Designing a minibinder against a rhodanese domain-containing protein from Gemmatimonadota

Target sequence: MKRAGCEVLLDIREKMEPRPVGVPDDIEAAGLEYINIPVGHARGSDATLARIRETVKQLVDKKRKAFFYCSSGNRVGASLIPYLMLDQGFEQEDAVNTAMRCGMRSAELMEWALDYVKRQTAST

Starting binder: MSYEEDVLSFAKSMGDKAEIIEKIEEEGMARYRVRIGDKLFEVYVIKNLPNPIFVLVEVDPNLNQ

Every structure and outcome here is a computed prediction, not a laboratory measurement.

1. The starting binder is the template. Its Asp6 forms a salt bridge with target Lys65, Tyr44 touches target Cys102, Phe54 pairs backbones with target Ala66 and Phe68, and Val55 meets target Val76 and Cys102. How do Asp6Ile, Tyr44Phe, Phe54Ile and Val55Leu affect the bound state? It is predicted to be destabilised, so the template stays. The salt bridge and Ala66 pairing vanish, and Leu55 shifts toward target Phe68 and Leu80. Lost hydrogen bonding may outweigh the new packing.

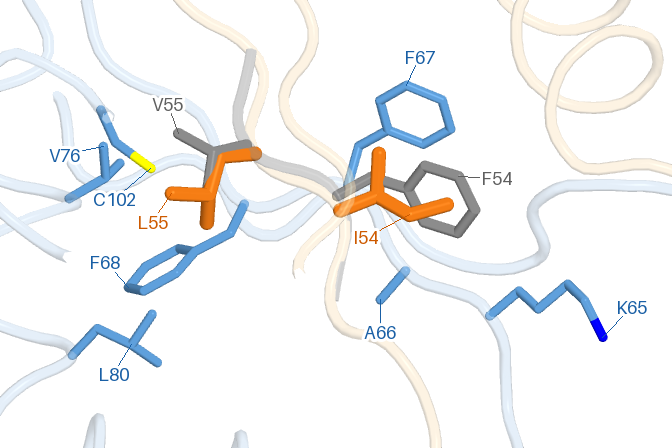
Phe54Ile and Val55Leu near target Ala66, Phe68 and Leu80, with old side chains gray, new ones orange and target residues blue. Here and below, any dashes link polar atoms that lie close in one sampled model; the description keeps to bonds found in a majority of the models.

2. Binder Phe10 nestles among target Cys6, Leu9, Ile27, Leu32 and Phe67. Binder Asn51 hydrogen-bonds to target Arg64, Val55 touches Val76, and Glu58 engages Arg13 and Tyr69. Do Phe10Tyr, Asn51Gln, Val55Ile and Glu58Arg leave affinity intact? No, predicted affinity drops. Tyr10 packs less widely, Gln51 loses its hydrogen bond, and Arg58 loses both side-chain bonds. A positive charge probably suits target Arg13 poorly.

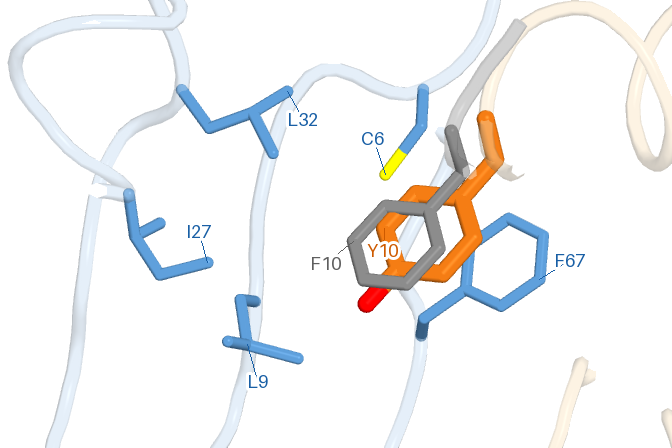
Phe10Tyr among target Leu9, Ile27, Leu32 and Phe67.

3. Binder Asp6 pairs with target Lys65, Glu27's backbone bonds to target Arg101, and Phe54 lies against target Phe67. Would Asp6Glu, Glu27Lys and Phe54Asn strengthen the grip? No, modelled binding stays roughly where it was, and the template stands. The salt bridge goes, but Asn54 still bonds to target Ala66 and Phe68. Lys27 keeps its backbone bond, which likely explains why reversing the charge is tolerated.

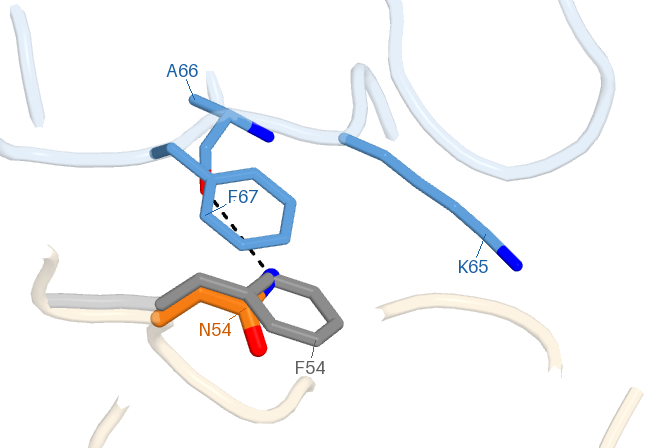
Phe54Asn beside target Ala66 and Phe67.

4. Binder Asp6 and Glu26 form salt bridges with target Lys65 and Arg101, while Phe10 and Phe54 both touch target Phe67. Do Asp6Ile, Phe10Tyr, Glu26Asp and Phe54Tyr make a better or a worse binder? Neither; the prediction is comparable, and the template stays. Asp26 keeps its bridge and Tyr54 its backbone pairing. Ile6 trades a bridge for contact with Phe67, suggesting that charge here is dispensable.

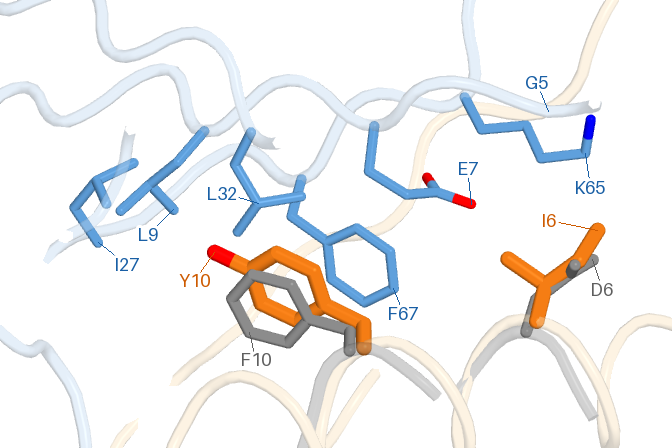
Phe10Tyr and Asp6Ile near target Leu32, Lys65 and Phe67.

5. Binder Phe10 fills a hydrophobic patch, while Phe54 and Leu56 pair with the target strand from Ala66 to Cys70. Do Phe10Leu, Phe54Met and Leu56Phe push affinity up or down? Down, by prediction. Leu10 reaches only target Phe67, Met54 stops packing on Ala66, and Phe56 loses the Cys70 backbone bond. These losses may add up.

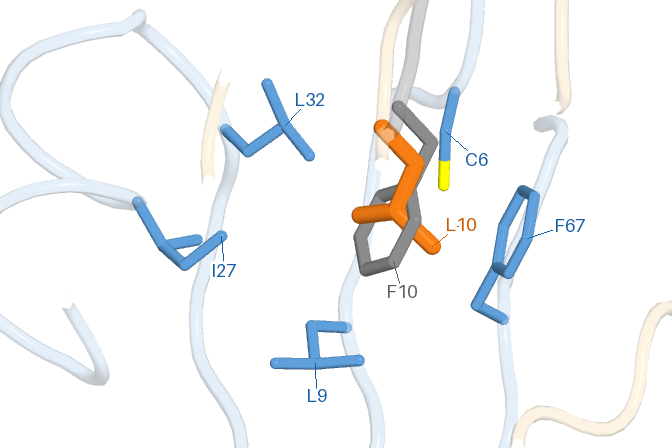
Phe10Leu facing target Leu9, Ile27, Leu32 and Phe67.

6. Binder Asn51 bonds to target Arg64's backbone, Leu56 touches target Tyr69, and Val57 touches target Ser72. True or false: Asn51His, Leu56Val and Val57Arg strengthen binding? False; computed binding is essentially unchanged, as is the template. His51 adds a backbone bond to target Lys63 and Arg57 reaches target Gly73, perhaps offsetting the Cys70 bond that Val56 loses.

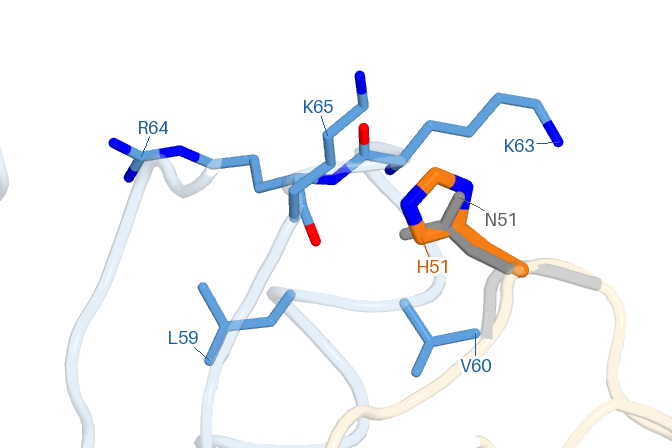
Asn51His beside target Val60, Lys63 and Arg64.

7. Binder Ser9 grazes target Gly5, Ile53 rests on target Val60 and Tyr83, and Glu58 engages target Arg13, Tyr69 and Ser71. What do Ser9Leu, Ile53Arg and Glu58Asp do to the bound state? It is predicted to be greatly destabilised. Leu9 contributes little, Asp58 loses its bonds, and Arg53 abandons the hydrophobic contacts and sits near target Lys65. That meeting of positive charges is a plausible culprit.

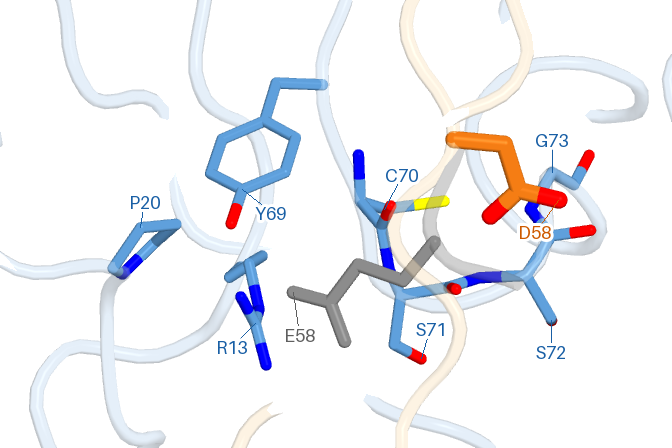
Glu58Asp near target Arg13, Tyr69 and Ser71.

8. Binder Glu26 and Glu58 form salt bridges with target Arg101 and Arg13, and Phe54 touches target Phe67. Do Glu26Lys, Phe54Tyr and Glu58Asp leave affinity intact? Yes, in the prediction, and the template stays. Both bridges disappear, yet Tyr54 keeps its pairing and Asp58 still bonds to target Tyr69 and Ser71. Neither bridge seems essential, and Asp58 alone probably does not explain step 7.

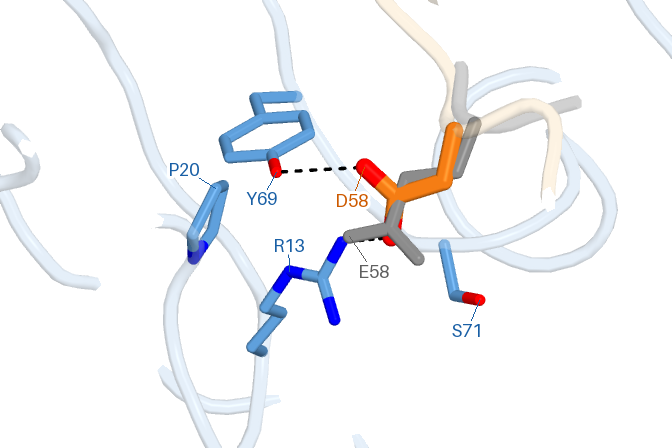
Glu58Asp with target Arg13, Pro20, Tyr69 and Ser71.

9. Binder Asn51 and Ile53 touch target Val60, and Val55 meets target Val76 and Cys102. Would Asn51Gln, Ile53Trp and Val55Pro tighten the grip? No, the modelled grip weakens. Gln51 and Pro55 keep their partners, while Trp53 moves to target Val56, Leu59, Ala66 and Phe68. Tryptophan may be too bulky, and proline, lacking a backbone NH, generally suits strands poorly.

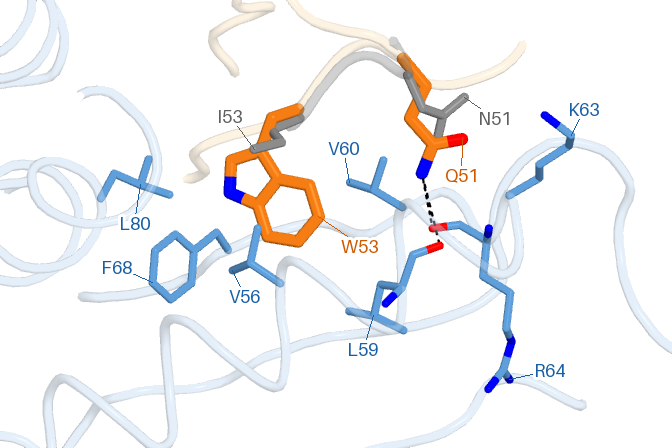
Ile53Trp and Asn51Gln near target Val56, Val60, Arg64 and Phe68.

10. Binder Val7 brushes target Phe67, Phe10 fills the neighbouring patch, Glu27 bonds to target Arg101, and Leu56 pairs with target Phe68 and Cys70. Do Val7Leu, Phe10Val, Glu27Gly and Leu56Lys make a better or a worse binder? A far worse one is predicted. Leu7 packs against Phe67, but Val10 misses target Leu9, Ile27 and Leu32, Gly27 lets go, and Lys56 loses Cys70. Flexible glycine may loosen its loop, since Glu26's bridge also breaks.

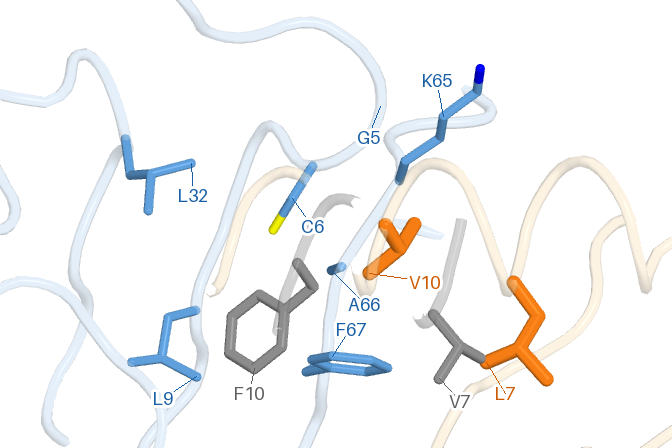
Phe10Val and Val7Leu near target Cys6, Lys65 and Phe67.

11. Binder Tyr44 touches target Cys102, Pro50 meets target Val60, Lys63 and Gln88, Ile53 meets Val60 and Tyr83, and Phe54 pairs with target Ala66. Do Tyr44Leu, Pro50Asp, Ile53Trp and Phe54Val push affinity up or down? Sharply down, by prediction. Leu44 keeps its contact, but Asp50 nearly disengages, Trp53 leaves Tyr83, and Val54 loses Ala66. The binder's loop and adjoining strand probably sit less snugly.

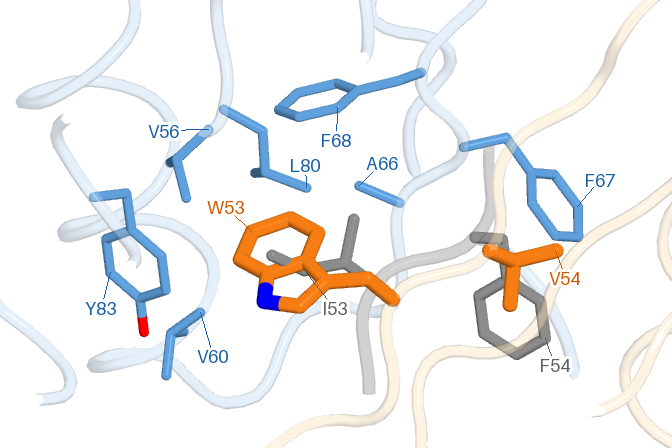
Ile53Trp and Phe54Val near target Val56, Val60, Ala66 and Phe67.

12. Binder Lys12 and Asp16 make no lasting target contact, Tyr44 touches target Cys102, and Phe54 touches target Phe67. True or false: Lys12Arg, Asp16Pro, Tyr44Arg and Phe54Tyr strengthen binding? False; predicted binding hardly changes, and the template stays. Arg44 bonds to Cys102's backbone and Tyr54 reaches target Cys6, but losses elsewhere, including Leu56's bond to target Cys70, may cancel these gains.

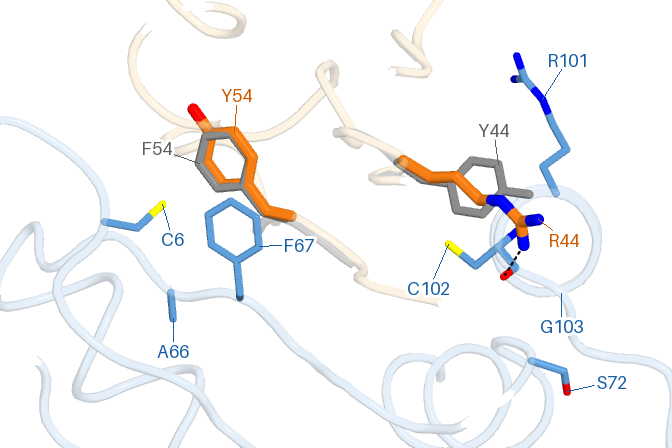
Phe54Tyr and Tyr44Arg near target Cys6, Phe67 and Cys102.

13. Binder Ser13 skims target Asp26, Ile27, Ala30 and Leu32, Asn51 bonds to target Arg64, and Glu58 pairs with target Arg13. How do Ser13Ile, Asn51Leu and Glu58Asp affect the bound state? It is predicted to be stabilised, and this becomes the template. Ile13 packs against Ile27, Ala30 and Leu32, Leu51 spreads over target Val60 and Lys63 through Lys65, and Asp58 keeps the bridge. Added hydrophobic burial is the likely reason, though no mutation is tested alone.

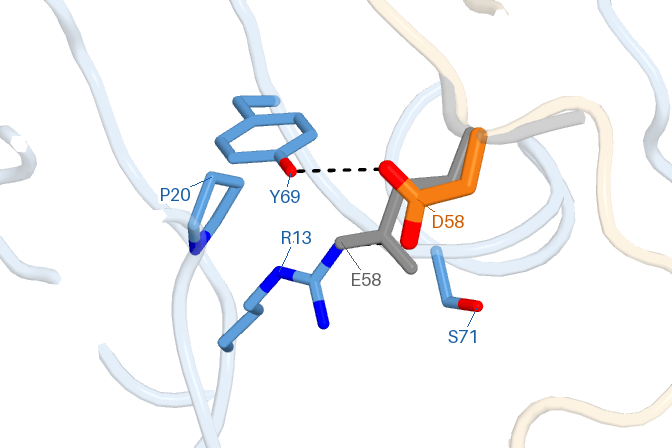
Glu58Asp beside target Arg13, Tyr69 and Ser71.

14. Binder Asp6 pairs with target Lys65, Glu27 bonds to target Arg101, and Phe41 and Val43 touch target Pro20 and Phe67, respectively. Do Asp6Asn, Glu27Tyr, Phe41Ile and Val43Leu leave affinity intact? No, computed affinity falls steeply. Asn6 hydrogen-bonds to target Cys6 and Lys65 and Leu43 keeps Phe67, but Tyr27 loses its bond and Ile41 disengages. Asp58's bridge also breaks, so losing the ring at 41 may unsettle that region.

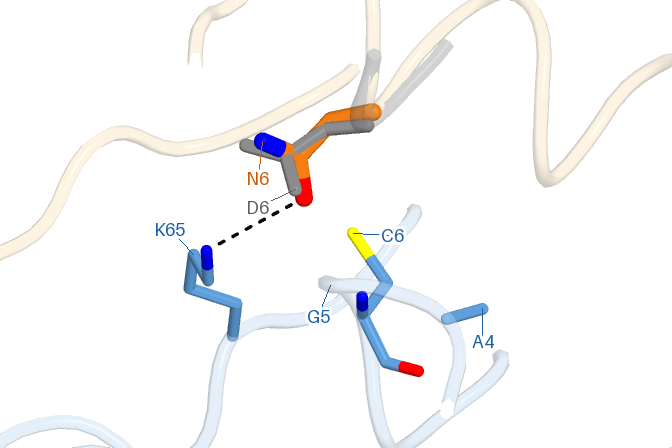
Asp6Asn near target Cys6 and Lys65.

15. Binder Glu27 bonds to target Arg101, Phe41 covers target Pro20, and Leu56 touches target Tyr69. Would Glu27Asp, Phe41Leu and Leu56Ser strengthen the grip? No, a weaker grip is predicted. Asp27 and Ser56 keep their partners, while Leu41 leaves Pro20 for Tyr69. Smaller side chains at 41 and 56 probably bury less surface.

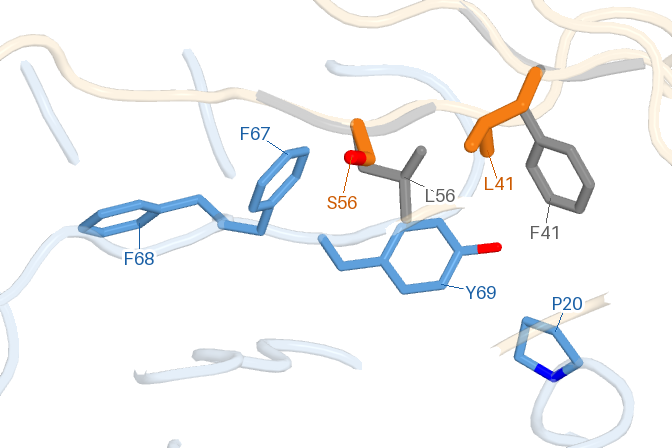
Leu56Ser and Phe41Leu near target Pro20 and Tyr69.

16. Binder Tyr44 touches target Cys102, Ile46 touches target Thr98 and Cys102, Phe54 lies along the target strand, and Leu63 makes no lasting contact. Do Tyr44Arg, Ile46Leu, Phe54Tyr and Leu63Pro make a better or a worse binder? A better one is predicted, and it becomes the template. Leu46 and Tyr54 preserve their contacts. Arg44 bonds to the backbones of target Ser72 and Cys102, and binder Arg31 to that of Arg101. These bonds may help, although Tyr44Arg and Phe54Tyr bring no net gain in step 12.

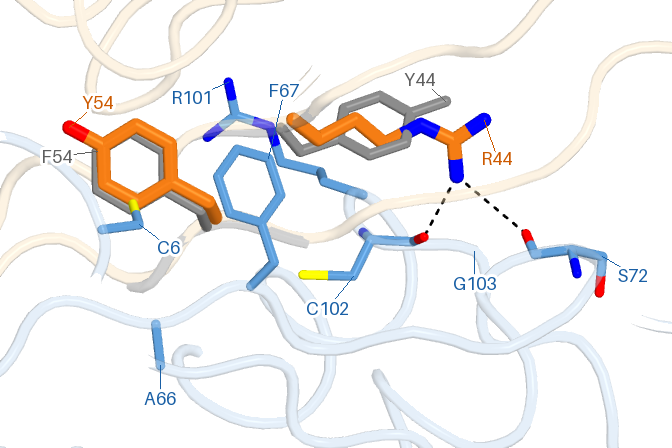
Phe54Tyr and Tyr44Arg near target Phe67, Ser72 and Cys102.

17. Binder Arg31 bonds to target Arg101, Leu51 covers target Val60 and Lys63 through Lys65, and Val55 meets target Val76 and Cys102. Do Arg31Asn, Leu51Ala and Val55Ser push affinity up or down? Down, in the prediction. Asn31 disengages, Ala51 misses Arg64 and Lys65, and Ser55 makes only glancing contact. Shorter side chains likely leave these surfaces underfilled.

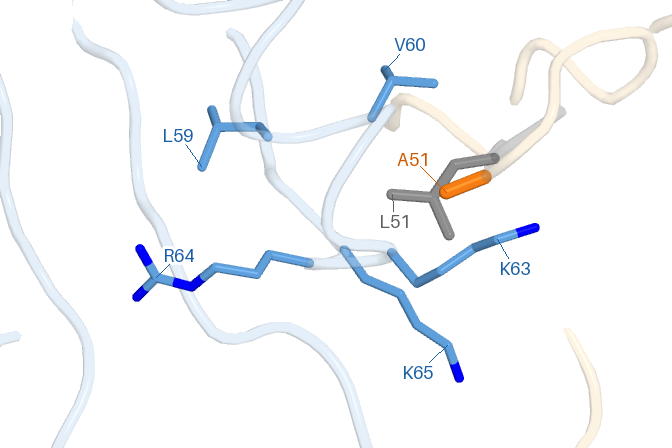
Leu51Ala beside target Val60, Lys63, Arg64 and Lys65.

18. Binder Met1 grazes target Lys65, Met29 and Arg31 meet target Arg101, and Ile53 now rests on target Phe68. True or false: Met1Gln, Met29Leu, Arg31Tyr and Ile53Asn strengthen binding? False; modelled binding gets weaker. Gln1 stays peripheral and Leu29 keeps its contact, but Tyr31 disengages, Asn53 leaves Phe68, and Tyr54 unpairs from target Ala66. Polar asparagine probably suits this hydrophobic site poorly.

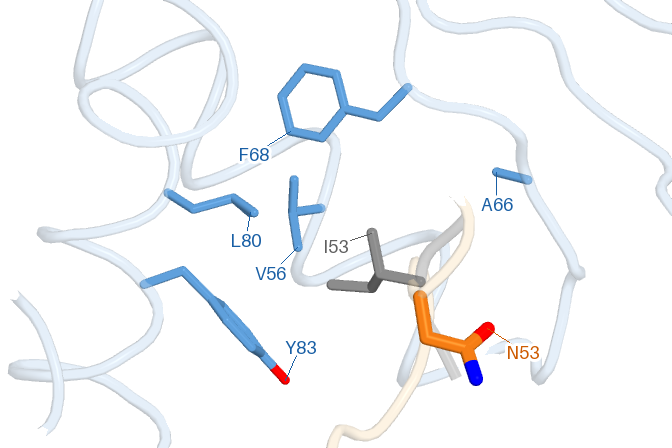
Ile53Asn near target Ala66, Phe68 and Leu80.

19. Binder Phe10 touches target Leu9, Ile27, Leu32 and Phe67, Glu27 bonds to target Arg101, and Leu51 covers target Val60 and Lys63 through Lys65. What do Phe10Ala, Glu27Ala and Leu51Ile do to the bound state? It is predicted to be about the same, and the template stays. Ala27 and Ile51 keep their contacts, while Ala10 retains only Phe67. New contacts from binder Ser9 to target Gly5 and Cys6 may compensate, so Phe10 alone may not explain the earlier losses.

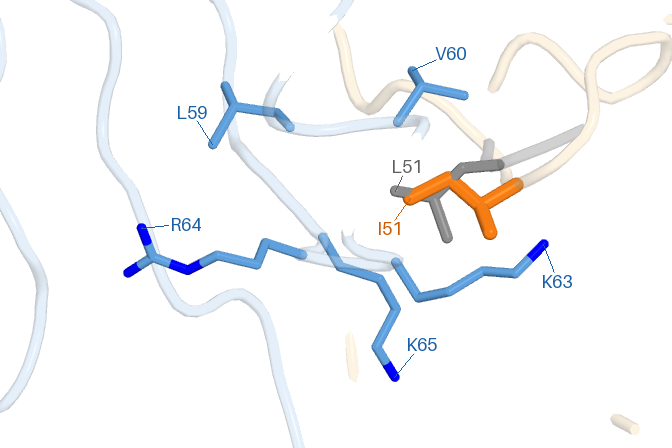
Leu51Ile beside target Val60, Lys63, Arg64 and Lys65.

The best design comes from step 16 and carries Ser13Ile, Tyr44Arg, Ile46Leu, Asn51Leu, Phe54Tyr, Glu58Asp and Leu63Pro. It is predicted to bind far better than the starting binder, with a confidently modelled interface.

Final binder: MSYEEDVLSFAKIMGDKAEIIEKIEEEGMARYRVRIGDKLFEVRVLKNLPLPIYVLVDVDPNPNQ

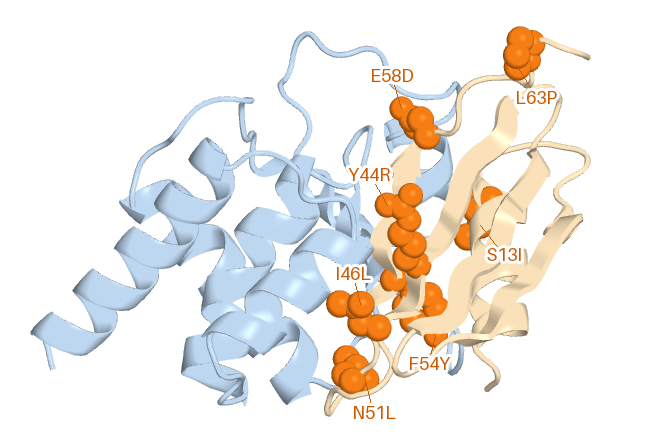
The final complex, with the target pale blue, the binder pale orange and side chains that differ from the start as orange spheres.

The predictions favor a binder whose strand at 54 to 58 pairs with target Ala66 through Ser71, flanked by hydrophobic packing. On the binder, they favor isoleucine at 13 for target Ile27, Ala30 and Leu32, phenylalanine at 41 for target Pro20, and leucine or isoleucine at 51 for target Val60 and its neighbouring loop. Position 54 accommodates phenylalanine or tyrosine, and 58 an acid facing target Arg13 and Tyr69. Arginines at 31 and 44 can reach the target's backbone at Arg101 and Cys102.

Binder Ile53 and Val55 are best kept: every design replacing either is predicted to bind worse, although other mutations always accompany the change. Individual salt bridges and the ring at binder position 10 appear more negotiable. The predictions disfavor charged, polar or bulky residues at 53, smaller side chains at 41, glycine at 27, aspartate at 50, lysine at 56 and arginine at 58.